A minibinder against a YhcH/YjgK/YiaL family protein

The target was a YhcH/YjgK/YiaL family protein from Bacillales, or possibly one domain of it: MIWNERLERSMVIFDKMDNLHLYLPEKIRRPILSSLINIDEKSPDETIYIDGKGIYLRIMSYPTSLRECPIEAHDKYVDIQSVLLGAEGIEIYNRQQLDIKKAYDDHNDVVFFHETDKQPVHYVNVYPGYFVLLFPHEAHRPQIAVNDTPLKIKKYVIKIRREYFDK

The starting design was an 85-residue minibinder: SDEELVIPEAVAEARSEGPSDSDIAYLAYTVVNELRIENRGEVTLDEARERFAERGLTFESDEDVRQFLEALDYVFDGDYAYLSI

Here is the predicted structure of the unmutated complex.
Amino acid sequence: MIWNERLERSMVIFDKMDNLHLYLPEKIRRPILSSLINIDEKSPDETIYIDGKGIYLRIMSYPTSLRECPIEAHDKYVDIQSVLLGAEGIEIYNRQQLDIKKAYDDHNDVVFFHETDKQPVHYVNVYPGYFVLLFPHEAHRPQIAVNDTPLKIKKYVIKIRREYFDK
Amino acid sequence: SDEELVIPEAVAEARSEGPSDSDIAYLAYTVVNELRIENRGEVTLDEARERFAERGLTFESDEDVRQFLEALDYVFDGDYAYLSI
């Protein structure tokens, strides 16, 4: 397991869902994996609480875009982002290299950044069966159209309090 | 029977346009995305309300638009809307 503070300066975790368990601390592995069993492309958009506000899942449906959507990051939660229908491009940045545009919103756990001339440190195309794991130091730009083809996608985001990863 | 539902005014107006709740949410995301592109990343409530009305989705106030968009996971910096993921 390589999710300590030094992970903030290392590689992006992007892998097959079959391998998700390898990246989760033992105490949260079963609750998260169990909650995913009944989720598919026909699930309604909703919020599902796995461990109160400590771990929750958002099912969302939105368009991808050929134009830049905002770059964001989170301070309190780690994201697992995965796609149920369609495909989504996500750019990933080291947030330390970005300039804050909208100050951190504590209620919504989000900060937004100015556009940048810097290259993303990673870019991933997330298809069904894959996930990206995003820590607070990893700013991200979602909603990118894959293969220059905007479409309606269905996805989920699992929000996990960062403290679960401190061991 | 009392199968009559009490529907919030904004939702009732949207249903009078004929689309499903999912179609309304998708329209909302699409409109905000169009405005973001036109405005170089920033979208105000009054612009969103006007564009929603052009697409057949009417609201009585900017505050109703704010509440609608917040239910779709938008956050606001003043009047500017940002989708939080």

The site spread across the target's strands and neighbouring loops. From the binder's second helix, Y26 and Y29 lay against target Y62 and P63, while I37 met target R67. On the binder's strands, V75 and Y82 both touched target F112. Binder D73 formed a salt bridge with target R58, and the binder's terminal I85 rested among target M60, Y62 and P142.

All structures and effects on binding described here were computed, not measured, each outcome reflecting how a predicted interface was judged.

The first mutant, V75D, was expected to reduce affinity. In the binder's first strand, the valine had rested against target N108, V110 and F112, and with aspartate there the binder could not be placed reliably. A carboxylate is costly to strip of water, and this largely nonpolar patch probably offered little in return. The starting design remained the running best.

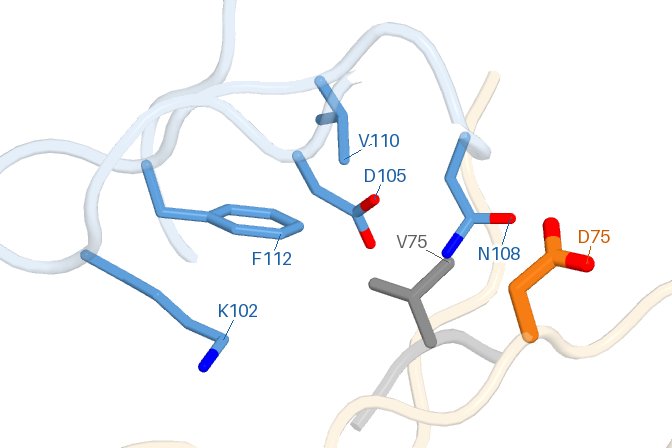
V75D is shown with the old side chain in gray, the new one in orange, and target K102, D105, N108, V110 and F112 in blue. These views use one predicted model apiece and draw its polar contacts as dashes; the text counts only contacts that most of the models share.

F76Q, at the next position along the strand, was expected to reduce affinity sharply. The phenylalanine had only grazed target K102, yet the mutant had no dependable binding position. So slight a contact did not explain the loss, and the ring may instead have supported the binder's own fold.

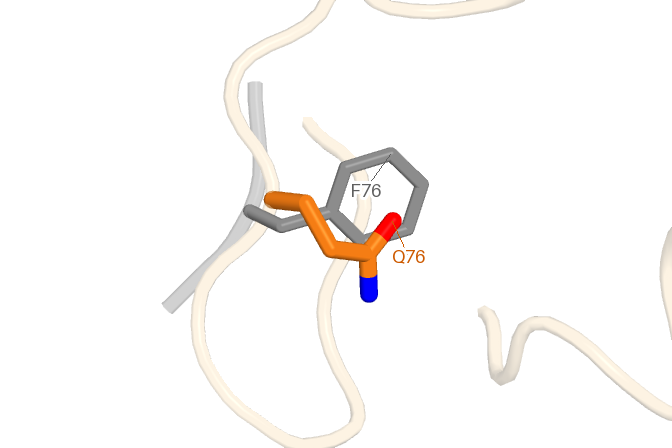
The F76Q change is shown, with no target residue near enough to draw.

In the second helix, Y29R was predicted to enhance affinity greatly. The tyrosine had lain against target S61, Y62 and P63. Arginine kept the contact with Y62, made a hydrogen bond to the backbone of S61 and formed a salt bridge with target D45. Nearby, binder S22 gained contact with D45, including a hydrogen bond to its backbone, and binder Y26 reached target S61. The long, charged side chain apparently suited these polar partners and helped seat the helix. This mutant became the running best.

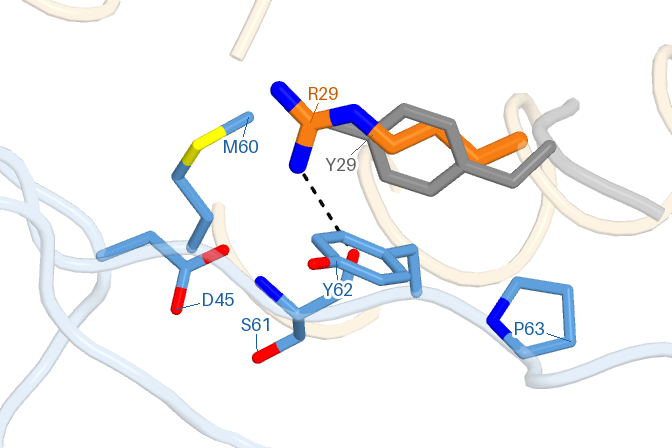
Y29R is shown beside target D45, M60, S61, Y62 and P63.

A large loss of affinity was expected from V75W. In the running best, the valine touched target N108 and F112. Tryptophan kept these and spread onto target K102, D105 and V110, while binder D77 gained a salt bridge with K102. The added contacts did not account for the result, though the bulky ring may have fitted poorly where a compact side chain had sat.

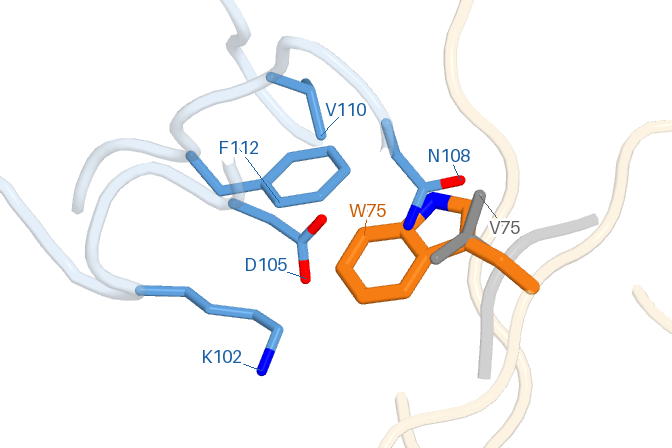
V75W is shown with target K102, D105, N108, V110 and F112, the old binder laid onto the new pose.

Y26K was expected to weaken binding severely. The tyrosine had extended from the second helix onto target S61, Y62, P63 and K152, whereas the lysine mutant gave no trustworthy arrangement of the complex. Losing a broad ring against the target's tyrosine and proline was a likely cause, and a positive charge near target K152 may have added repulsion.

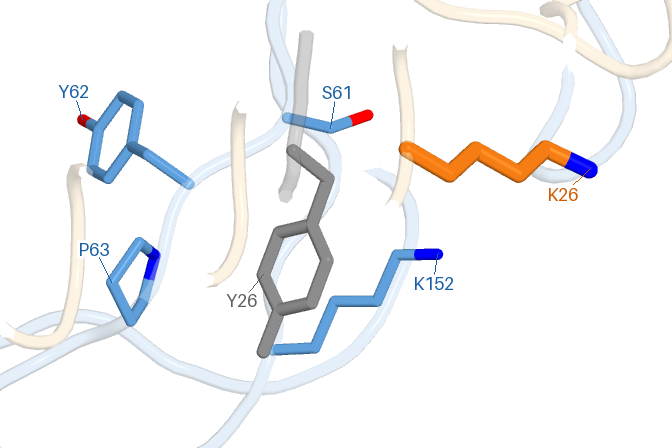
Y26K is shown with target S61, Y62, P63 and K152, the mutant laid onto the earlier design's pose.

Farther along that helix, R36L was expected to enhance affinity. In the running best, the arginine made a hydrogen bond to the backbone of target E68; leucine leaned on target R67 instead. Binder S22 gained a further hydrogen bond to target D45, while binder Y82 lost its bond to target K101. Leucine plausibly suited the hydrocarbon stem of R67 and removed a like charge from its vicinity. The change was carried forward with Y29R in the new running best.

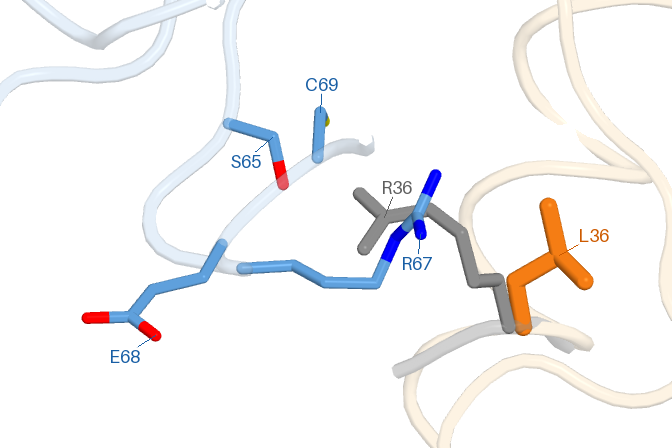
R36L is shown beside target S65, R67, E68 and C69.

Y26F left the predicted affinity essentially unchanged. Phenylalanine met target S61, Y62, P63 and K152 just as tyrosine had. Taken with the lysine mutant, this suggested that the ring mattered and the hydroxyl was dispensable. With no clear gain, the running best kept its tyrosine.

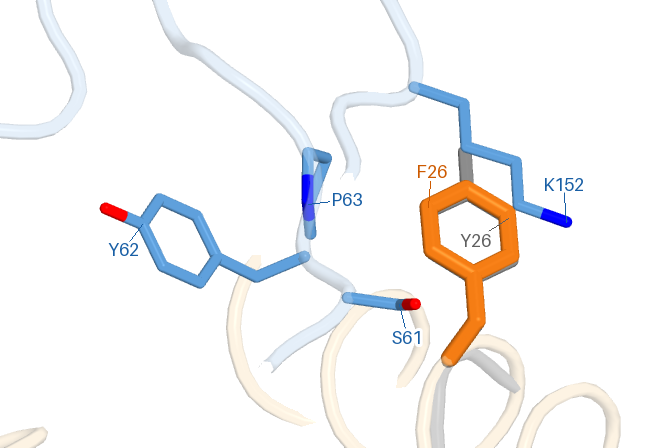
Y26F is shown against target S61, Y62, P63 and K152.

No appreciable effect on affinity was expected from P8A, in a loop near the binder's amino terminus. Neither proline nor alanine made lasting contact with the target, and the stiffness of proline seemed unnecessary there. The change was not kept.

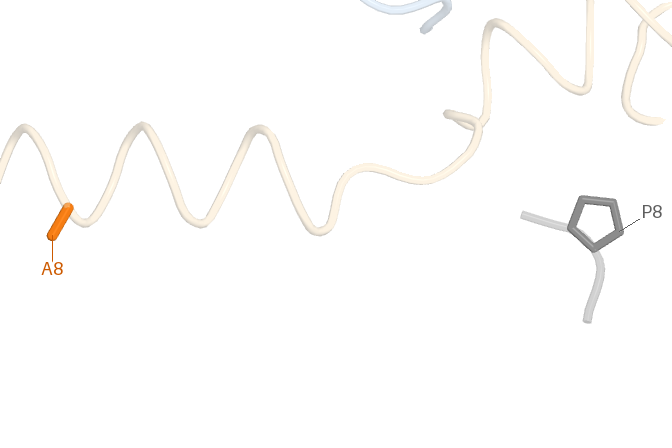
P8A is shown with the old binder laid onto the new pose and no target residue close enough to draw.

N33H, in the second helix, was expected to reduce affinity. The asparagine had touched target P63 and made hydrogen bonds to target S65 and R67. Histidine still met P63 and bonded to S65, but the bond to R67 disappeared. So did the contact of binder L36 with R67 and a hydrogen bond from binder S22 to target D45. The small amide probably bridged this target loop in a way that the larger ring could not.

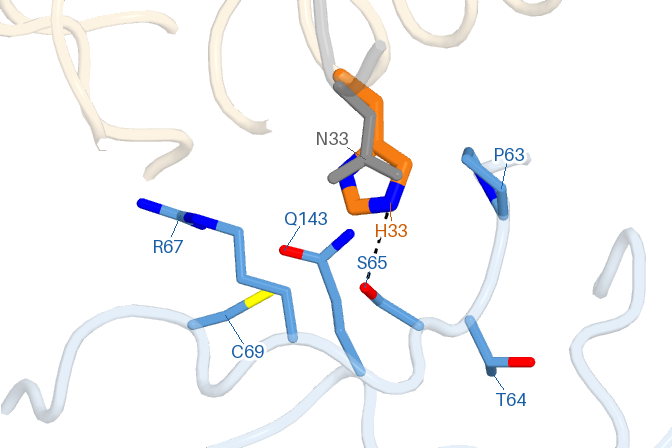
N33H is shown among target P63, T64, S65, R67, C69 and Q143.

With L83Q, the expected affinity fell steeply. The leucine, on the binder's second strand, had pressed against target Y62, and its replacement left the binder's placement uncertain. Since binder Y26, R29 and I85 also gathered around that tyrosine, a polar amide may have disturbed a closely packed part of the interface.

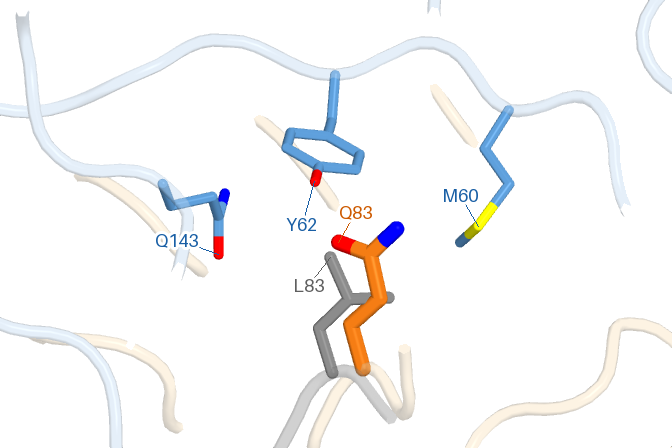
L83Q is shown beside target M60, Y62 and Q143.

R29I was predicted to reduce affinity greatly. Isoleucine touched target Y62 and P63 but could supply neither the salt bridge to target D45 nor the hydrogen bond to the target's S61 backbone. Binder S22 and Y26 lost the contacts that had arrived with arginine, although binder D73 gained packing against target R58. Nonpolar contact alone appeared to be a poor substitute at position 29, in keeping with the earlier tyrosine.

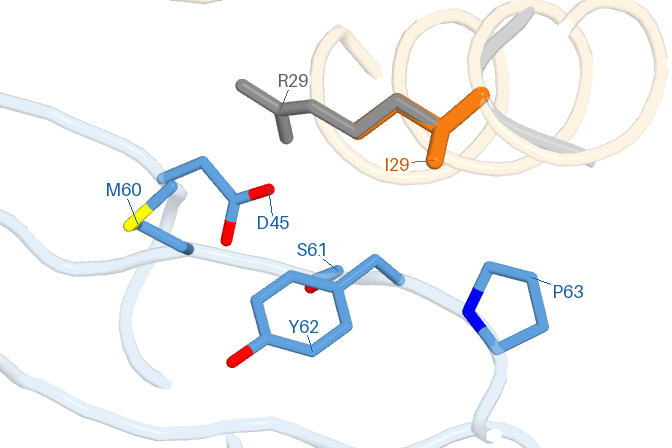
R29I is shown with target D45, M60, S61, Y62 and P63.

At the binder's amino terminus, S1V was expected to make little difference to affinity. The serine had only brushed target Y49, and valine found no consistent partner, so its added nonpolar surface apparently went unused. Serine was retained.

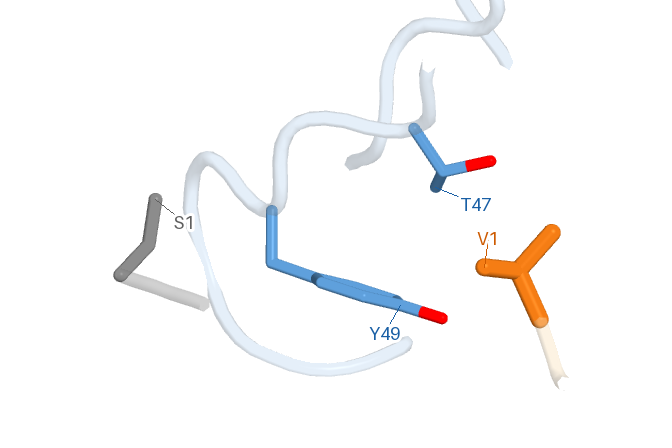
S1V is shown near target T47 and Y49, the old binder laid onto the new pose.

The adjacent change D2E left the expected affinity about where it was. Aspartate had made marginal contact with target T47, and glutamate, carrying the same charge on a longer arm, made none that persisted. The running best stayed as it was.

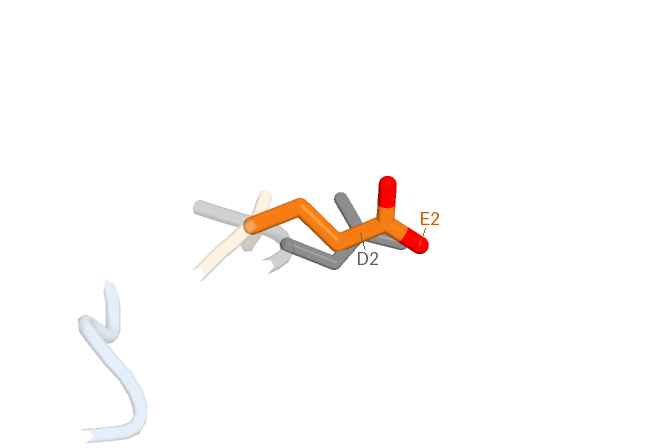
The D2E change is shown without target residues, none being close enough to draw.

R29K was expected to reduce affinity by a wide margin. Lysine preserved the positive charge, but it merely skimmed target S61, losing the backbone hydrogen bond there, the salt bridge with target D45 and the contact with target Y62. The binder shifted, and its S22 came away from D45. Charge alone therefore seemed insufficient. Arginine reaches farther and ends in a flat group that can donate hydrogen bonds in several directions, which probably set it apart from lysine, isoleucine and tyrosine alike.

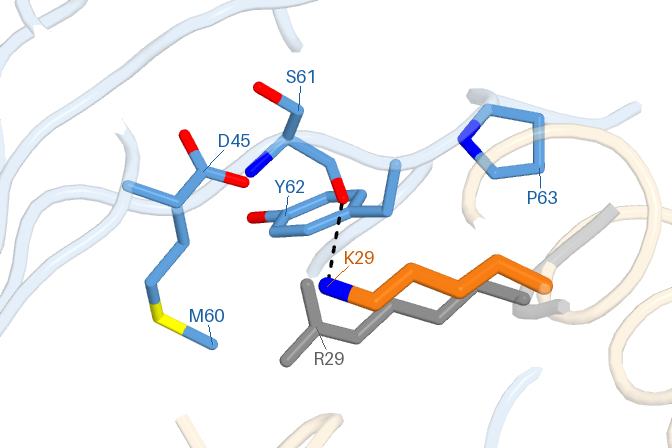
R29K is shown beside target D45, M60, S61, Y62 and P63.

For I37R, also in the second helix, the prediction was a large drop in affinity. The isoleucine had lain against target R67, whereas arginine met target L66 and E68 and formed a salt bridge with the latter. Back along the helix, binder S22 lost its packing and backbone hydrogen bond with target D45, and binder Y26 lost target S61. The new ion pair may have come at the price of unseating the helix.

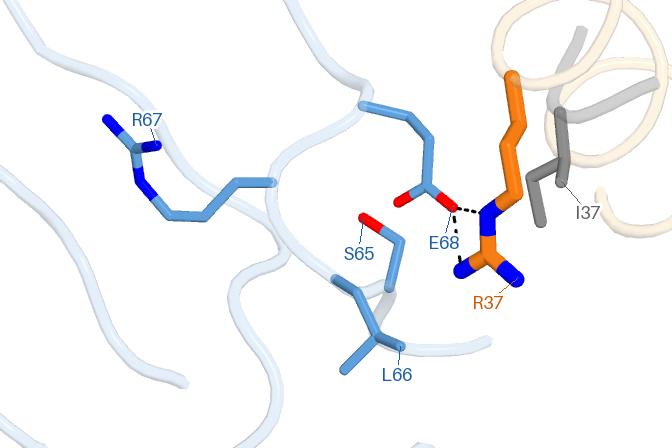
I37R is shown with target S65, L66, R67 and E68.

V75A was expected to lower affinity greatly. Trimming the side chain that had met target N108 and F112 left no reliable model of the bound state. With aspartate and tryptophan also disfavored, the position appeared to need both nonpolar character and a size close to that of valine.

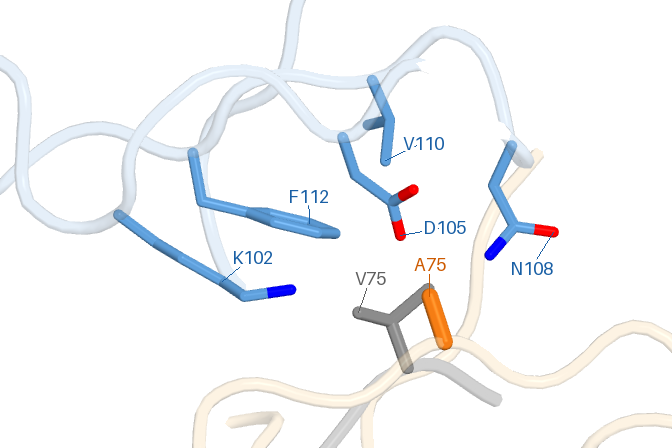
V75A is shown beside target K102, D105, N108, V110 and F112.

At the binder's carboxyl terminus, I85T was expected to reduce affinity strongly. Isoleucine had nestled against target M60, Y62 and P142, with backbone hydrogen bonds to target E72, H74 and K159. Threonine added hydrogen bonds to target E72 and H140 but lost M60, P142 and the bond to H74. Both side chains branch close to the backbone, so the likely problem was that threonine was smaller and more polar, and its new bonds did not repay the lost packing.

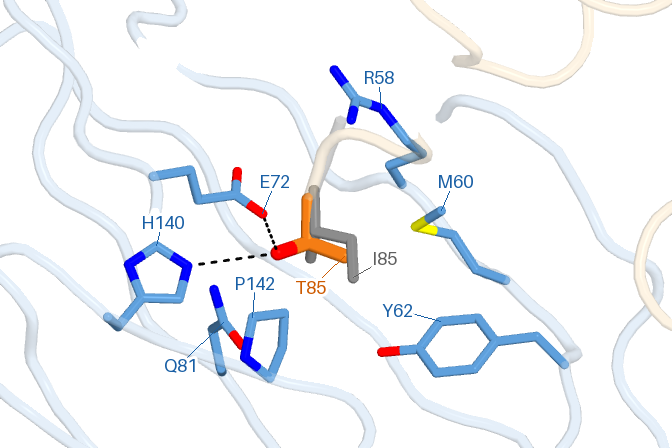
I85T is shown among target R58, M60, Y62, E72, Q81, H140 and P142.

L5I was predicted to be roughly neutral for affinity. This loop leucine had scarcely reached target D45, and its isomer held no steady contact. Like the other changes near the amino terminus, it seemed peripheral to recognition and was not carried forward.

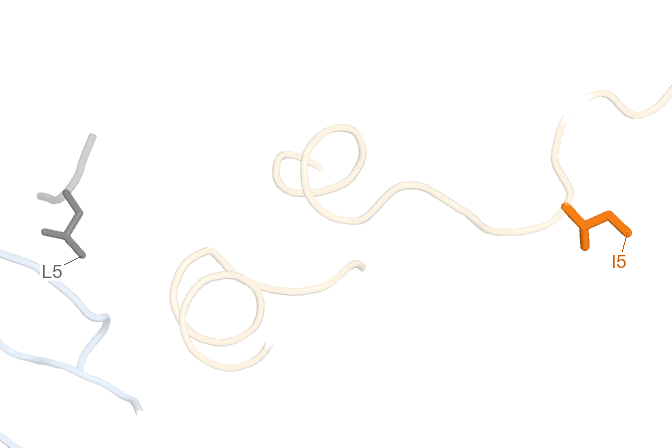
L5I is shown with the old binder laid onto the new pose and no target residue within drawing distance.

The best design overall carried Y29R and R36L, had a confidently modelled interface and was expected to bind far more strongly than the starting design. Its sequence was: SDEELVIPEAVAEARSEGPSDSDIAYLARTVVNELLIENRGEVTLDEARERFAERGLTFESDEDVRQFLEALDYVFDGDYAYLSI

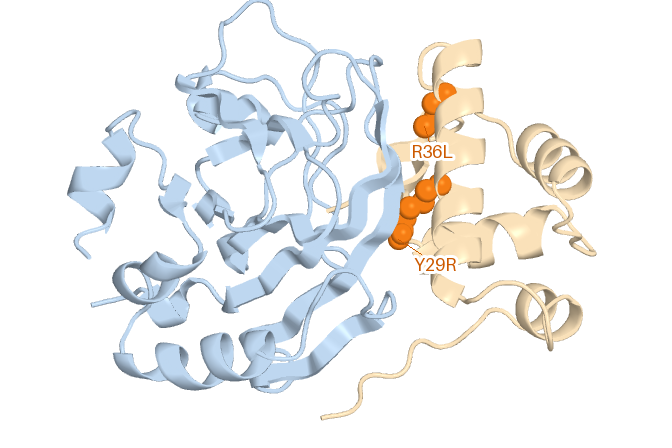
The whole final complex is shown with the target in pale blue, the binder in pale orange and the side chains changed by Y29R and R36L as orange spheres.

Along the binder's second helix, the predictions favored an aromatic ring at position 26, either tyrosine or phenylalanine, against target Y62 and P63. They favored arginine at 29 to link target D45 with the S61 backbone, accompanied by binder S22 on D45. Asparagine at 33 suited target S65 and R67, and the aliphatic leucine at 36 and isoleucine at 37 were each preferred to arginine beside R67. Beyond the helix, they favored a compact valine at 75 against target F112, leucine at 83 against target Y62, and isoleucine at 85 among target M60, Y62 and P142. Phenylalanine at 76 was worth keeping despite its scant contact. Binder D73, D77, Y82 and S84 also lined the interface, but their preferences went untested.

The predictions argued against putting polar or charged groups at the nonpolar positions, making position 75 much larger or smaller, and treating lysine as equivalent to arginine at 29. Changes near the amino terminus offered little. A new salt bridge or hydrogen bond was no guarantee of higher predicted affinity, and the favored changes were those that suited their own surroundings while keeping the rest of the helix seated on the target.